# Mutating a minibinder against a cyanobacterial coiled-coil protein

The target is a coiled coil domain-containing protein from Cyanophyceae.

Target sequence: MTERDVAQGEMEKKLQDWGAKLDEMKAKVDQSGADTKAQLEGKIETLTVRRDAMQQRLADLKGSSDEAWHSVKTGLQAAWNDVSEAFEEAAAKFK

Starting binder sequence: SKAEAVEYLLSKIISAYKSAKKSGVDEDDSDLVAMQALFMAFELVKKSKSEDVKNAFSSSSKELSSPSAAASDFIELFEYQLKQ

The two are predicted to dock like this:
Amino acid sequence: MTERDVAQGEMEKKLQDWGAKLDEMKAKVDQSGADTKAQLEGKIETLTVRRDAMQQRLADLKGSSDEAWHSVKTGLQAAWNDVSEAFEEAAAKFK
Amino acid sequence: SKAEAVEYLLSKIISAYKSAKKSGVDEDDSDLVAMQALFMAFELVKKSKSEDVKNAFSSSSKELSSPSAAASDFIELFEYQLKQ
């Protein structure tokens, strides 16, 4: 239960960061020339819709049974742990 | 090197995405992992002014473009921002 709440909270924070990045890119694309803006506006909108769907998916998982959460957690946690370890190693080289 | 670190990170993101799909994780959940990880990698690359680091990101991330349309859209937007 507590570990589940922490993992879900971290995913929510990452989705908020993703939303903020999309907003930043939208502002830059809006200032771009017409060809660039036409190319990228649709992609930003698609990603915004996808991000909203993922927030809804996470909200649905918060209400799900422990068995349903465990199934999703097992696949996502293993993958996320590998990525998090690689990220820490890479970040150290940028210091 | 920073470029090698970026290549390694992206290889782990690709491996994590493929592993999640093989485990029966829903495509939306697999995309969630990939996109969060790409966002983290992009933040590291954005801090660098090195062309080698930017090239490492672009070349290493392409393996996600075919199996994940969401990742493909992210990568295109990130590459645009990297060229600014």

All structures and outcomes here are predictions, obtained by evaluating computer-built interfaces rather than by measurement.

## Round 1: L9W and F39Q

L9W in binder helix 1 and F39Q in helix 2 are together disfavored by the calculation. One enlarges a hydrophobic side chain and the other replaces an aromatic ring with a polar amide. Neither the starting design nor the mutant is placed reliably on the target, so contacts offer no explanation.

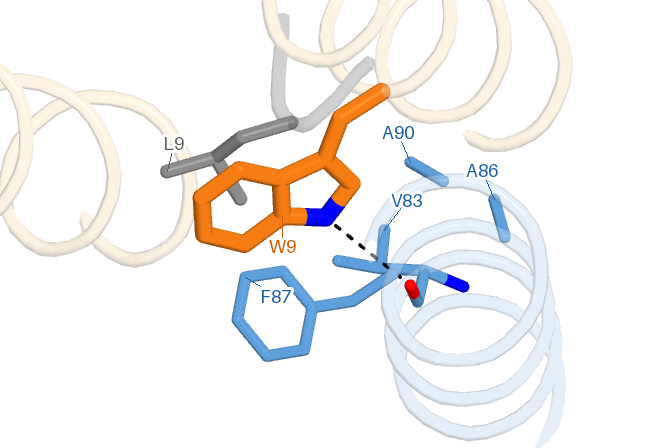
L9W near target V83, A86, F87 and A90, with the old side chain gray, the new one orange and target residues blue. Dashes in these pictures mark polar contacts in a single prediction; the text goes by what most predictions agree on, which may be fewer bonds.

## Round 2: Q36E and F39L

With Q36E and F39L, both in helix 2, the calculation shows no preference. Adding a negative charge and shrinking a hydrophobic side chain leave the binding mode unresolved, and the starting design remains the current lead.

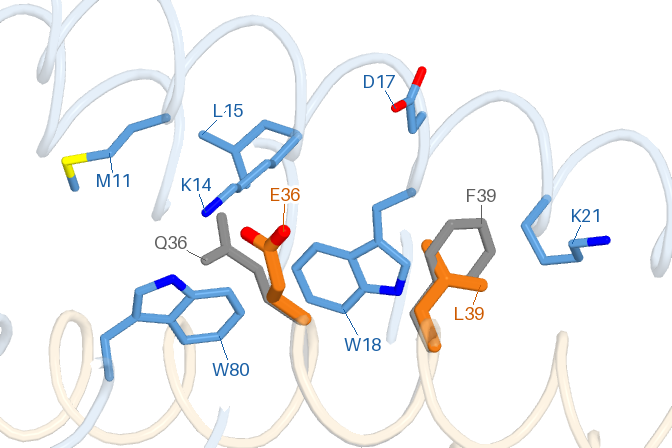
Q36E and F39L with target residues including K14, W18, K21 and W80.

## Round 3: L9R and L32F

Combining L9R in helix 1 with L32F in helix 2 is disfavored. The leucines give way to a positive charge and an aromatic ring, but without a dependable model of the complex, the cause is unclear.

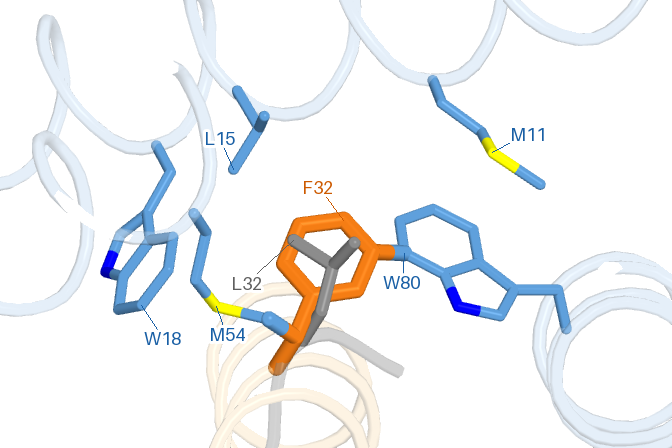
L32F beside target M11, L15, W18, M54 and W80.

## Round 4: V25R

V25R, in the loop after helix 1, is neither favored nor disfavored. A long, charged side chain here leaves the binder's placement uncertain, and the mutation is not kept.

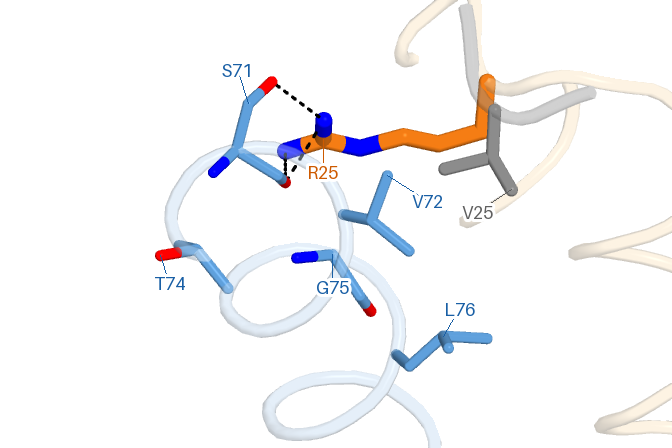
V25R near target S71, V72, T74, G75 and L76.

## Round 5: E43K and E76F

E43K in helix 2 and E76F in helix 4 make little difference to the calculation. Reversing one negative charge and replacing another with a ring still yields no trustworthy interface, so the current lead stands.

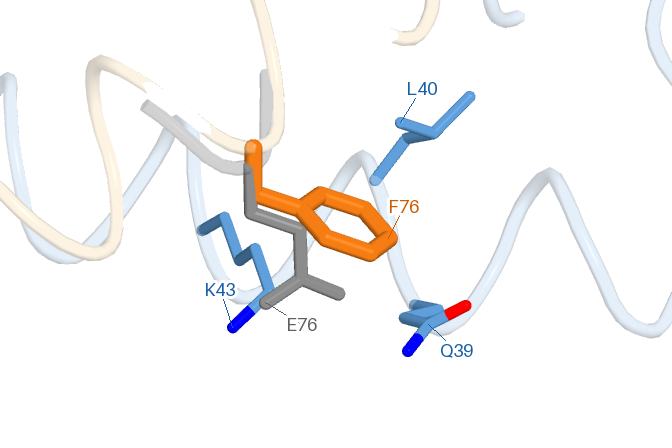
E76F beside target Q39, L40 and K43.

## Round 6: A37G and L44V

A37G and L44V, which shorten side chains in helix 2, are about neutral together. The complex remains too uncertain to assign contacts, and neither mutation is retained.

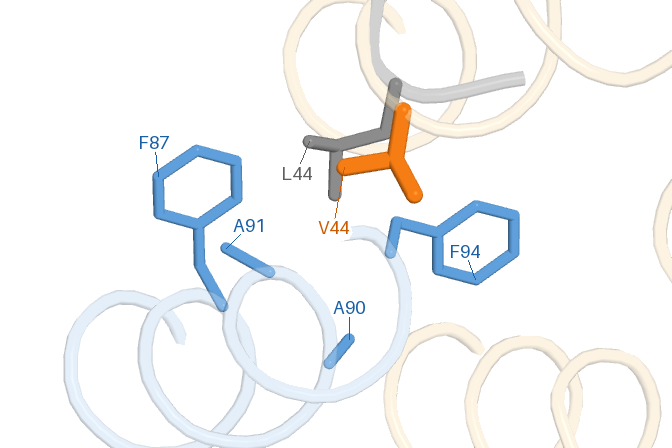
L44V near target F87, A90, A91 and F94.

## Round 7: S19K and V25L

The pairing of S19K in helix 1 with V25L in the following loop is favored, and becomes the current lead. A well-defined interface now appears. Binder K19 forms a salt bridge with target D82, while binder L25 rests against target G75 and L76. A complementary charge and a longer nonpolar side chain plausibly help fix the binder's position, though their contributions cannot be separated.

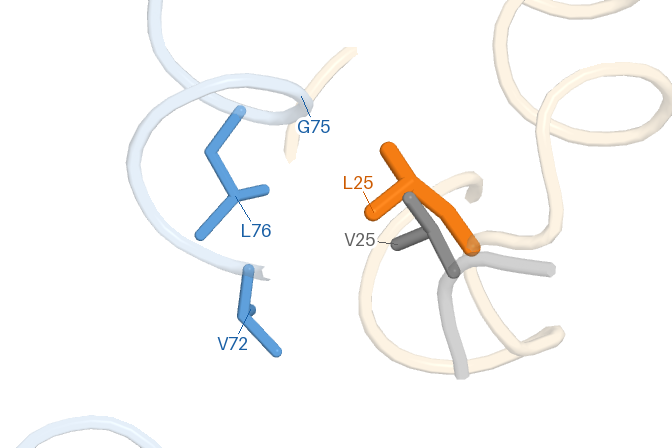
V25L with target V72, G75 and L76.

## Round 8: V33R

V33R in helix 2 is disfavored relative to the current lead. Binder V33 lies against target A79, and with arginine in its place the binding mode becomes uncertain again. This small nonpolar contact probably leaves little room for a long, charged side chain.

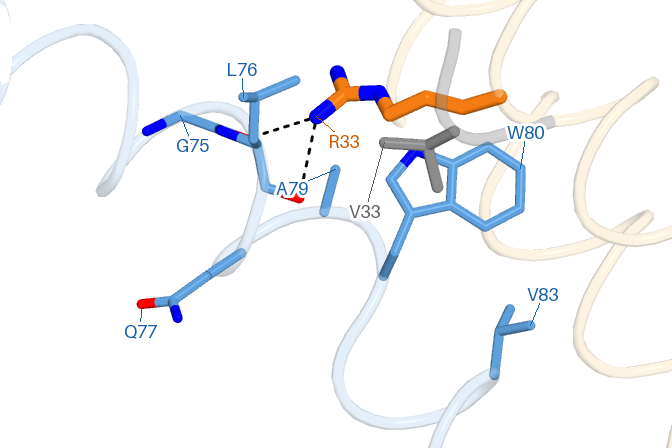
V33R among target residues including L76, A79, W80 and V83.

## Round 9: V6W and V33F

For V6W in helix 1 plus V33F in helix 2, the calculation prefers the current lead. Binder V6 touches target F94 and binder V33 touches target A79, but the mutant has no reliable placement. Crowding at position 33 would fit both this result and round 8, although the tryptophan could also be responsible.

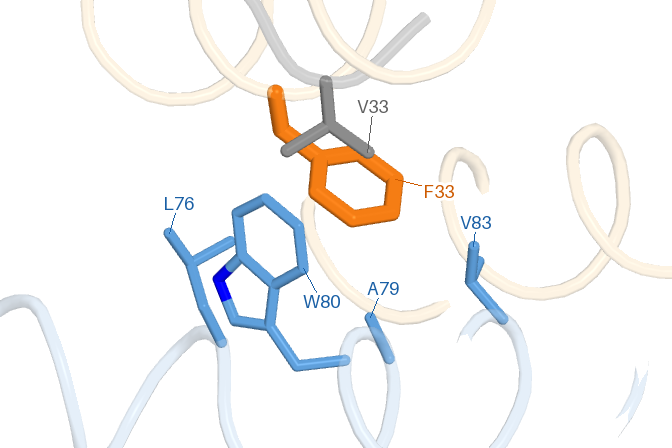
V33F near target L76, A79, W80 and V83.

## Round 10: D29E and L32W

D29E and L32W, both in helix 2, are favored and carried forward. Binder E29 preserves the salt bridge to target R57 and also lies against target M54 and V72. Binder L32 contacted target L15 and M54; tryptophan extends that reach to target M11, W18, L76 and W80. Binder Q36 and M40 lose contact with target W80, while binder E76 gains target L40.

Broader hydrophobic coverage is a likely benefit, but the tryptophan is not tested alone. The disfavored L32F of round 3 came with L9R and an unresolved interface, so it says little about aromatic rings here.

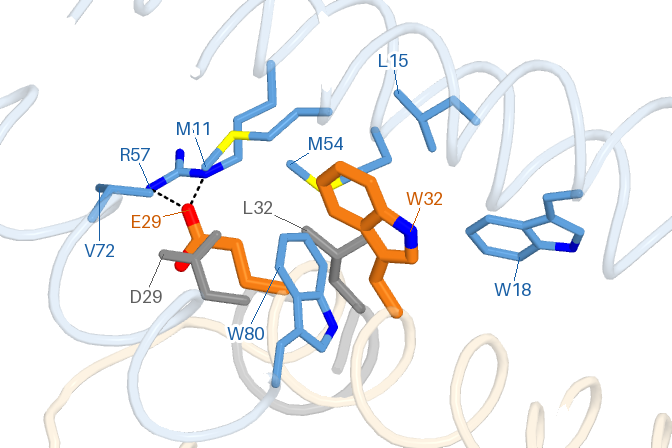
L32W and D29E with target residues including L15, W18, M54, R57 and W80.

## Round 11: M40E and E43L

Introducing M40E and E43L into helix 2 is disfavored. Binder M40 sits against target F87, whereas glutamate only grazes target F87 and K14. Leucine at binder position 43 gives up the salt bridge to target K21, and binder Y8 loses its packing against target E89. Each mutation appears to mismatch its surroundings, bringing charge to an aromatic ring or removing it from beside a lysine.

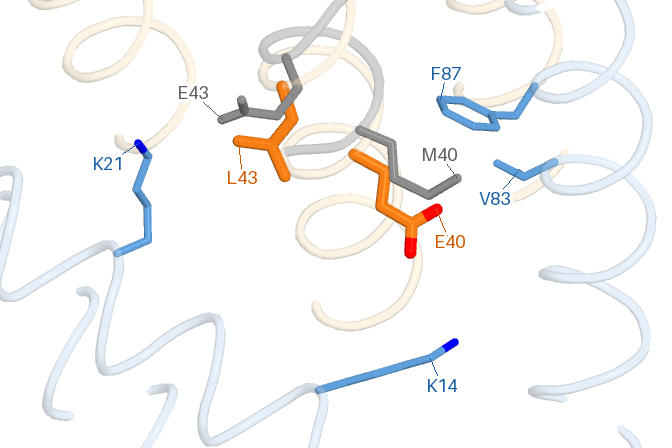
M40E and E43L near target K14, K21, V83 and F87.

## Round 12: E76D and Q81L

The helix 4 mutations E76D and Q81L are favored, giving a new current lead. Binder D76 retains the salt bridge to target K43 but loses glutamate's hydrogen bond to target Q39 and its contact with target L40. Binder L81 keeps glutamine's contact with target K28 and adds target M25, while binder V33 loses contact with target W80. The new leucine–methionine packing may outweigh these losses.

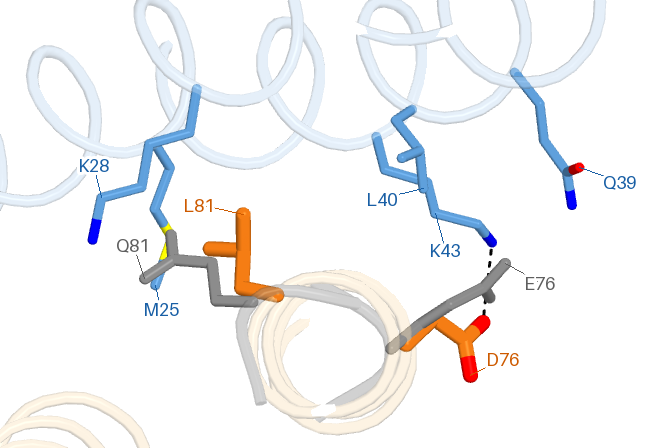
E76D and Q81L with target M25, K28, Q39, L40 and K43.

## Round 13: M35I and L77I

M35I in helix 2 and L77I in helix 4 are jointly favored, and both are kept. Binder I35 still touches target W18 but lacks methionine's contact with target L47. Binder I77 stays against target K43 and I44, exchanging target L40 for M25. A close approach between the like charges of binder E43 and target E24 also disappears. Reduced repulsion or a better fit could account for the gain.

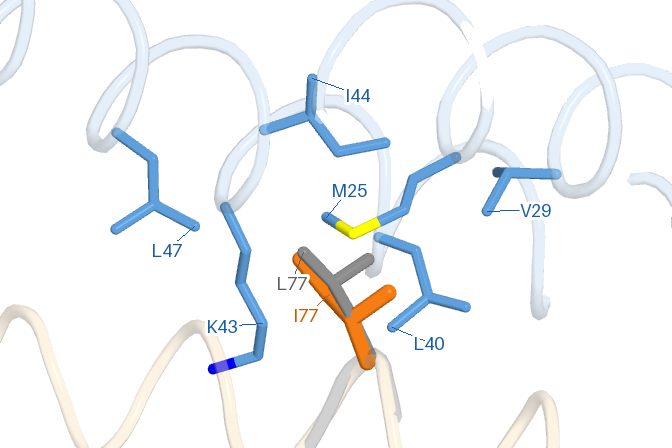
L77I among target residues including M25, L40, K43 and I44.

## Round 14: Y8K and A70V

Y8K in helix 1, together with A70V in helix 4, is disfavored. Binder Y8 lies across target A86 and E89 and hydrogen-bonds to the latter; lysine offers only a salt bridge to that glutamate. Binder V70 contacts target L47 and R50 more fully than alanine does, while binder E29 loses target M54. The new charge pair may not compensate for the ring's packing, or valine may be poorly accommodated.

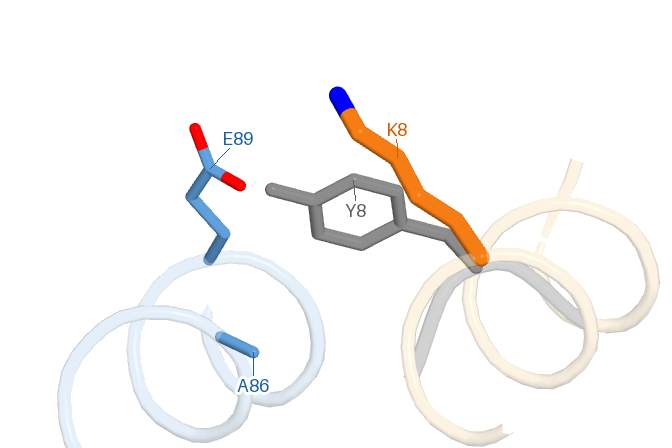
Y8K beside target A86 and E89.

## Round 15: L44F and A70F

L44F in helix 2 and A70F in helix 4 are strongly disfavored by the calculation. Binder L44 nestles among target F87, A90, A91 and F94, but phenylalanine retains only the F94 contact. Binder F70 reaches target W18 as well as L47 and R50. Leucine's shape seems better suited to its site, although both enlargements of binder A70 occur in disfavored pairs, so bulk there is also suspect.

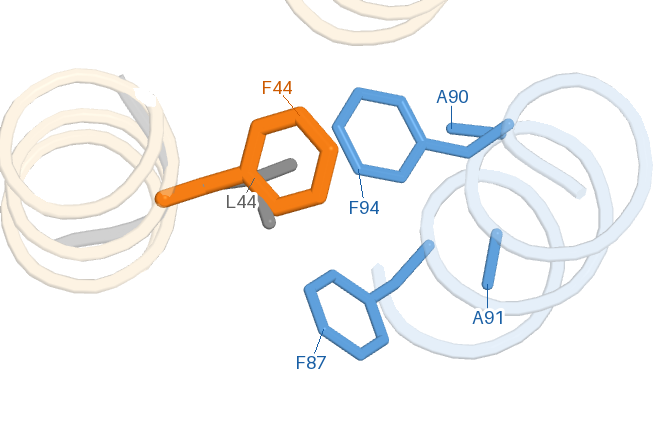
L44F with target F87, A90, A91 and F94.

## Round 16: S23A and D73L

When S23A in helix 1 accompanies D73L in helix 4, the result is strongly disfavored. Binder position 23 only brushes target G75 in either form. Binder L73 keeps contact with target K43 and L47 and adds T46, but cannot form aspartate's salt bridge to that lysine. Target W80 also loses binder W32 and gains binder Q36 and M40. The missing salt bridge and this rearrangement are both plausible causes.

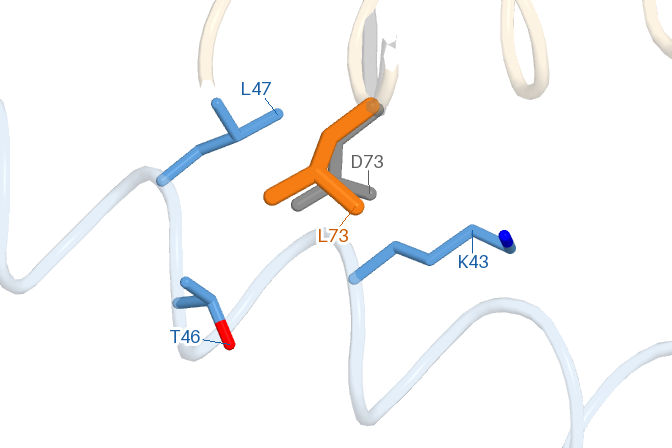
D73L near target K43, T46 and L47.

## Round 17: D26L

D26L, in the loop before helix 2, is disfavored. Leucine still touches target R57, but the aspartate's salt bridge is gone. With no accompanying mutation, this suggests that the arginine is better served by an opposite charge than by nonpolar contact.

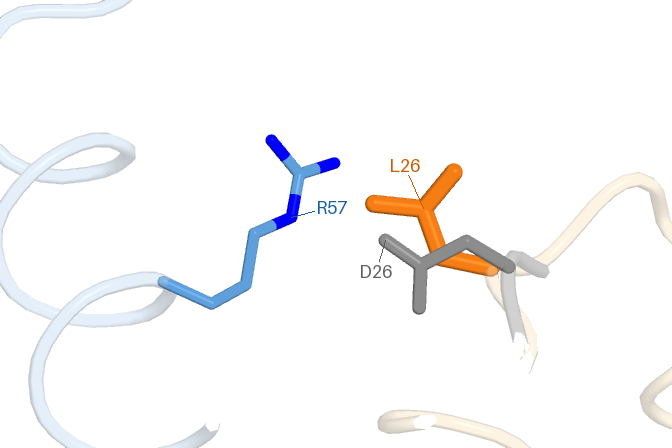
D26L beside target R57.

## Round 18: Y8F

Y8F in helix 1 leaves the calculation essentially unchanged and is not adopted. Phenylalanine keeps the packing against target A86 and E89 without the hydrogen bond. Binder E29 loses its packing against target R57, as does binder Y80 against target S32. The tyrosine hydroxyl appears dispensable, consistent with the ring being what matters in round 14.

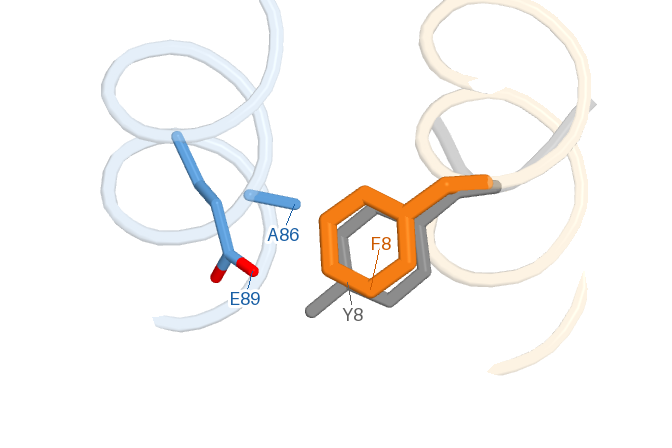
Y8F with target A86 and E89.

## Round 19: F74L

F74L in helix 4 is favored and becomes the current lead. Binder F74 contacts target W18, L22, M25 and L47, whereas leucine touches only target M25 and L47. The contacts alone do not explain the gain; the smaller side chain may let the helices settle together more comfortably.

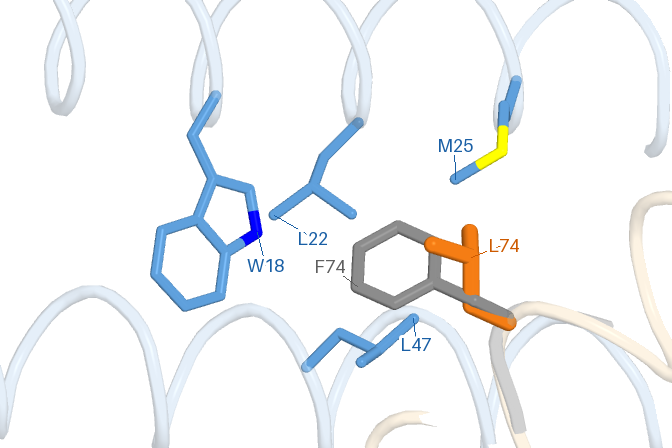
F74L among target W18, L22, M25 and L47.

## The final design

The best design comes from round 19 and carries S19K, V25L, D29E, L32W, M35I, F74L, E76D, L77I and Q81L. It is strongly favored over the start, and its interface is predicted with confidence.

Final binder sequence: SKAEAVEYLLSKIISAYKKAKKSGLDEDESDWVAIQALFMAFELVKKSKSEDVKNAFSSSSKELSSPSAAASDLIDIFEYLLKQ

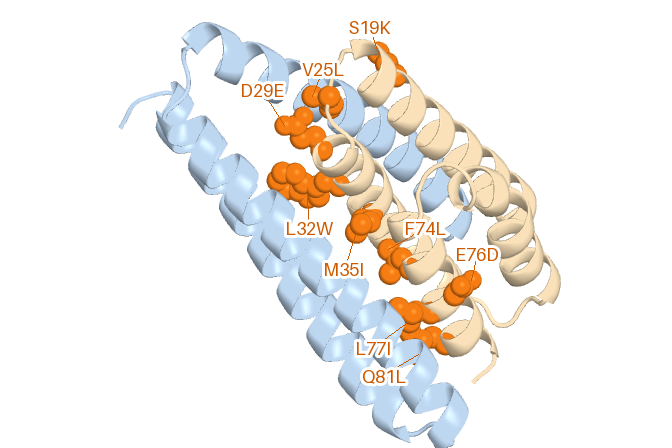
The final complex, with the target pale blue, the binder pale orange and side chains that differ from the start shown as orange spheres.

## What this target wants from a binder

The predictions favor hydrophobic side chains sized to their sites. Binder W32 spans the patch around target L15, W18, M54 and W80, with binder L25 against target V72, G75 and L76. Binder L9, M40 and L44 cover target F87 and its neighbors, and either tyrosine or phenylalanine suits binder position 8. Around target M25, the favored designs use aliphatic residues: binder L74, I77 and L81.

The predictions also favor complementary charges. Binder D26 pairs with target R57, binder D73 and D76 with target K43, binder E43 with target K21, and binder K19 with target D82.

Changes to avoid, according to the calculation, include replacing those acidic residues with leucine, putting charge at binder position 40, and adding bulk at binder positions 6, 33, 44 or 70. The clearest evidence comes from the single mutations at binder positions 26, 33 and 74, while most other preferences are inferred from pairs. Across these rounds, fit and charge matching appear to be better guides to predicted binding than extra contact alone.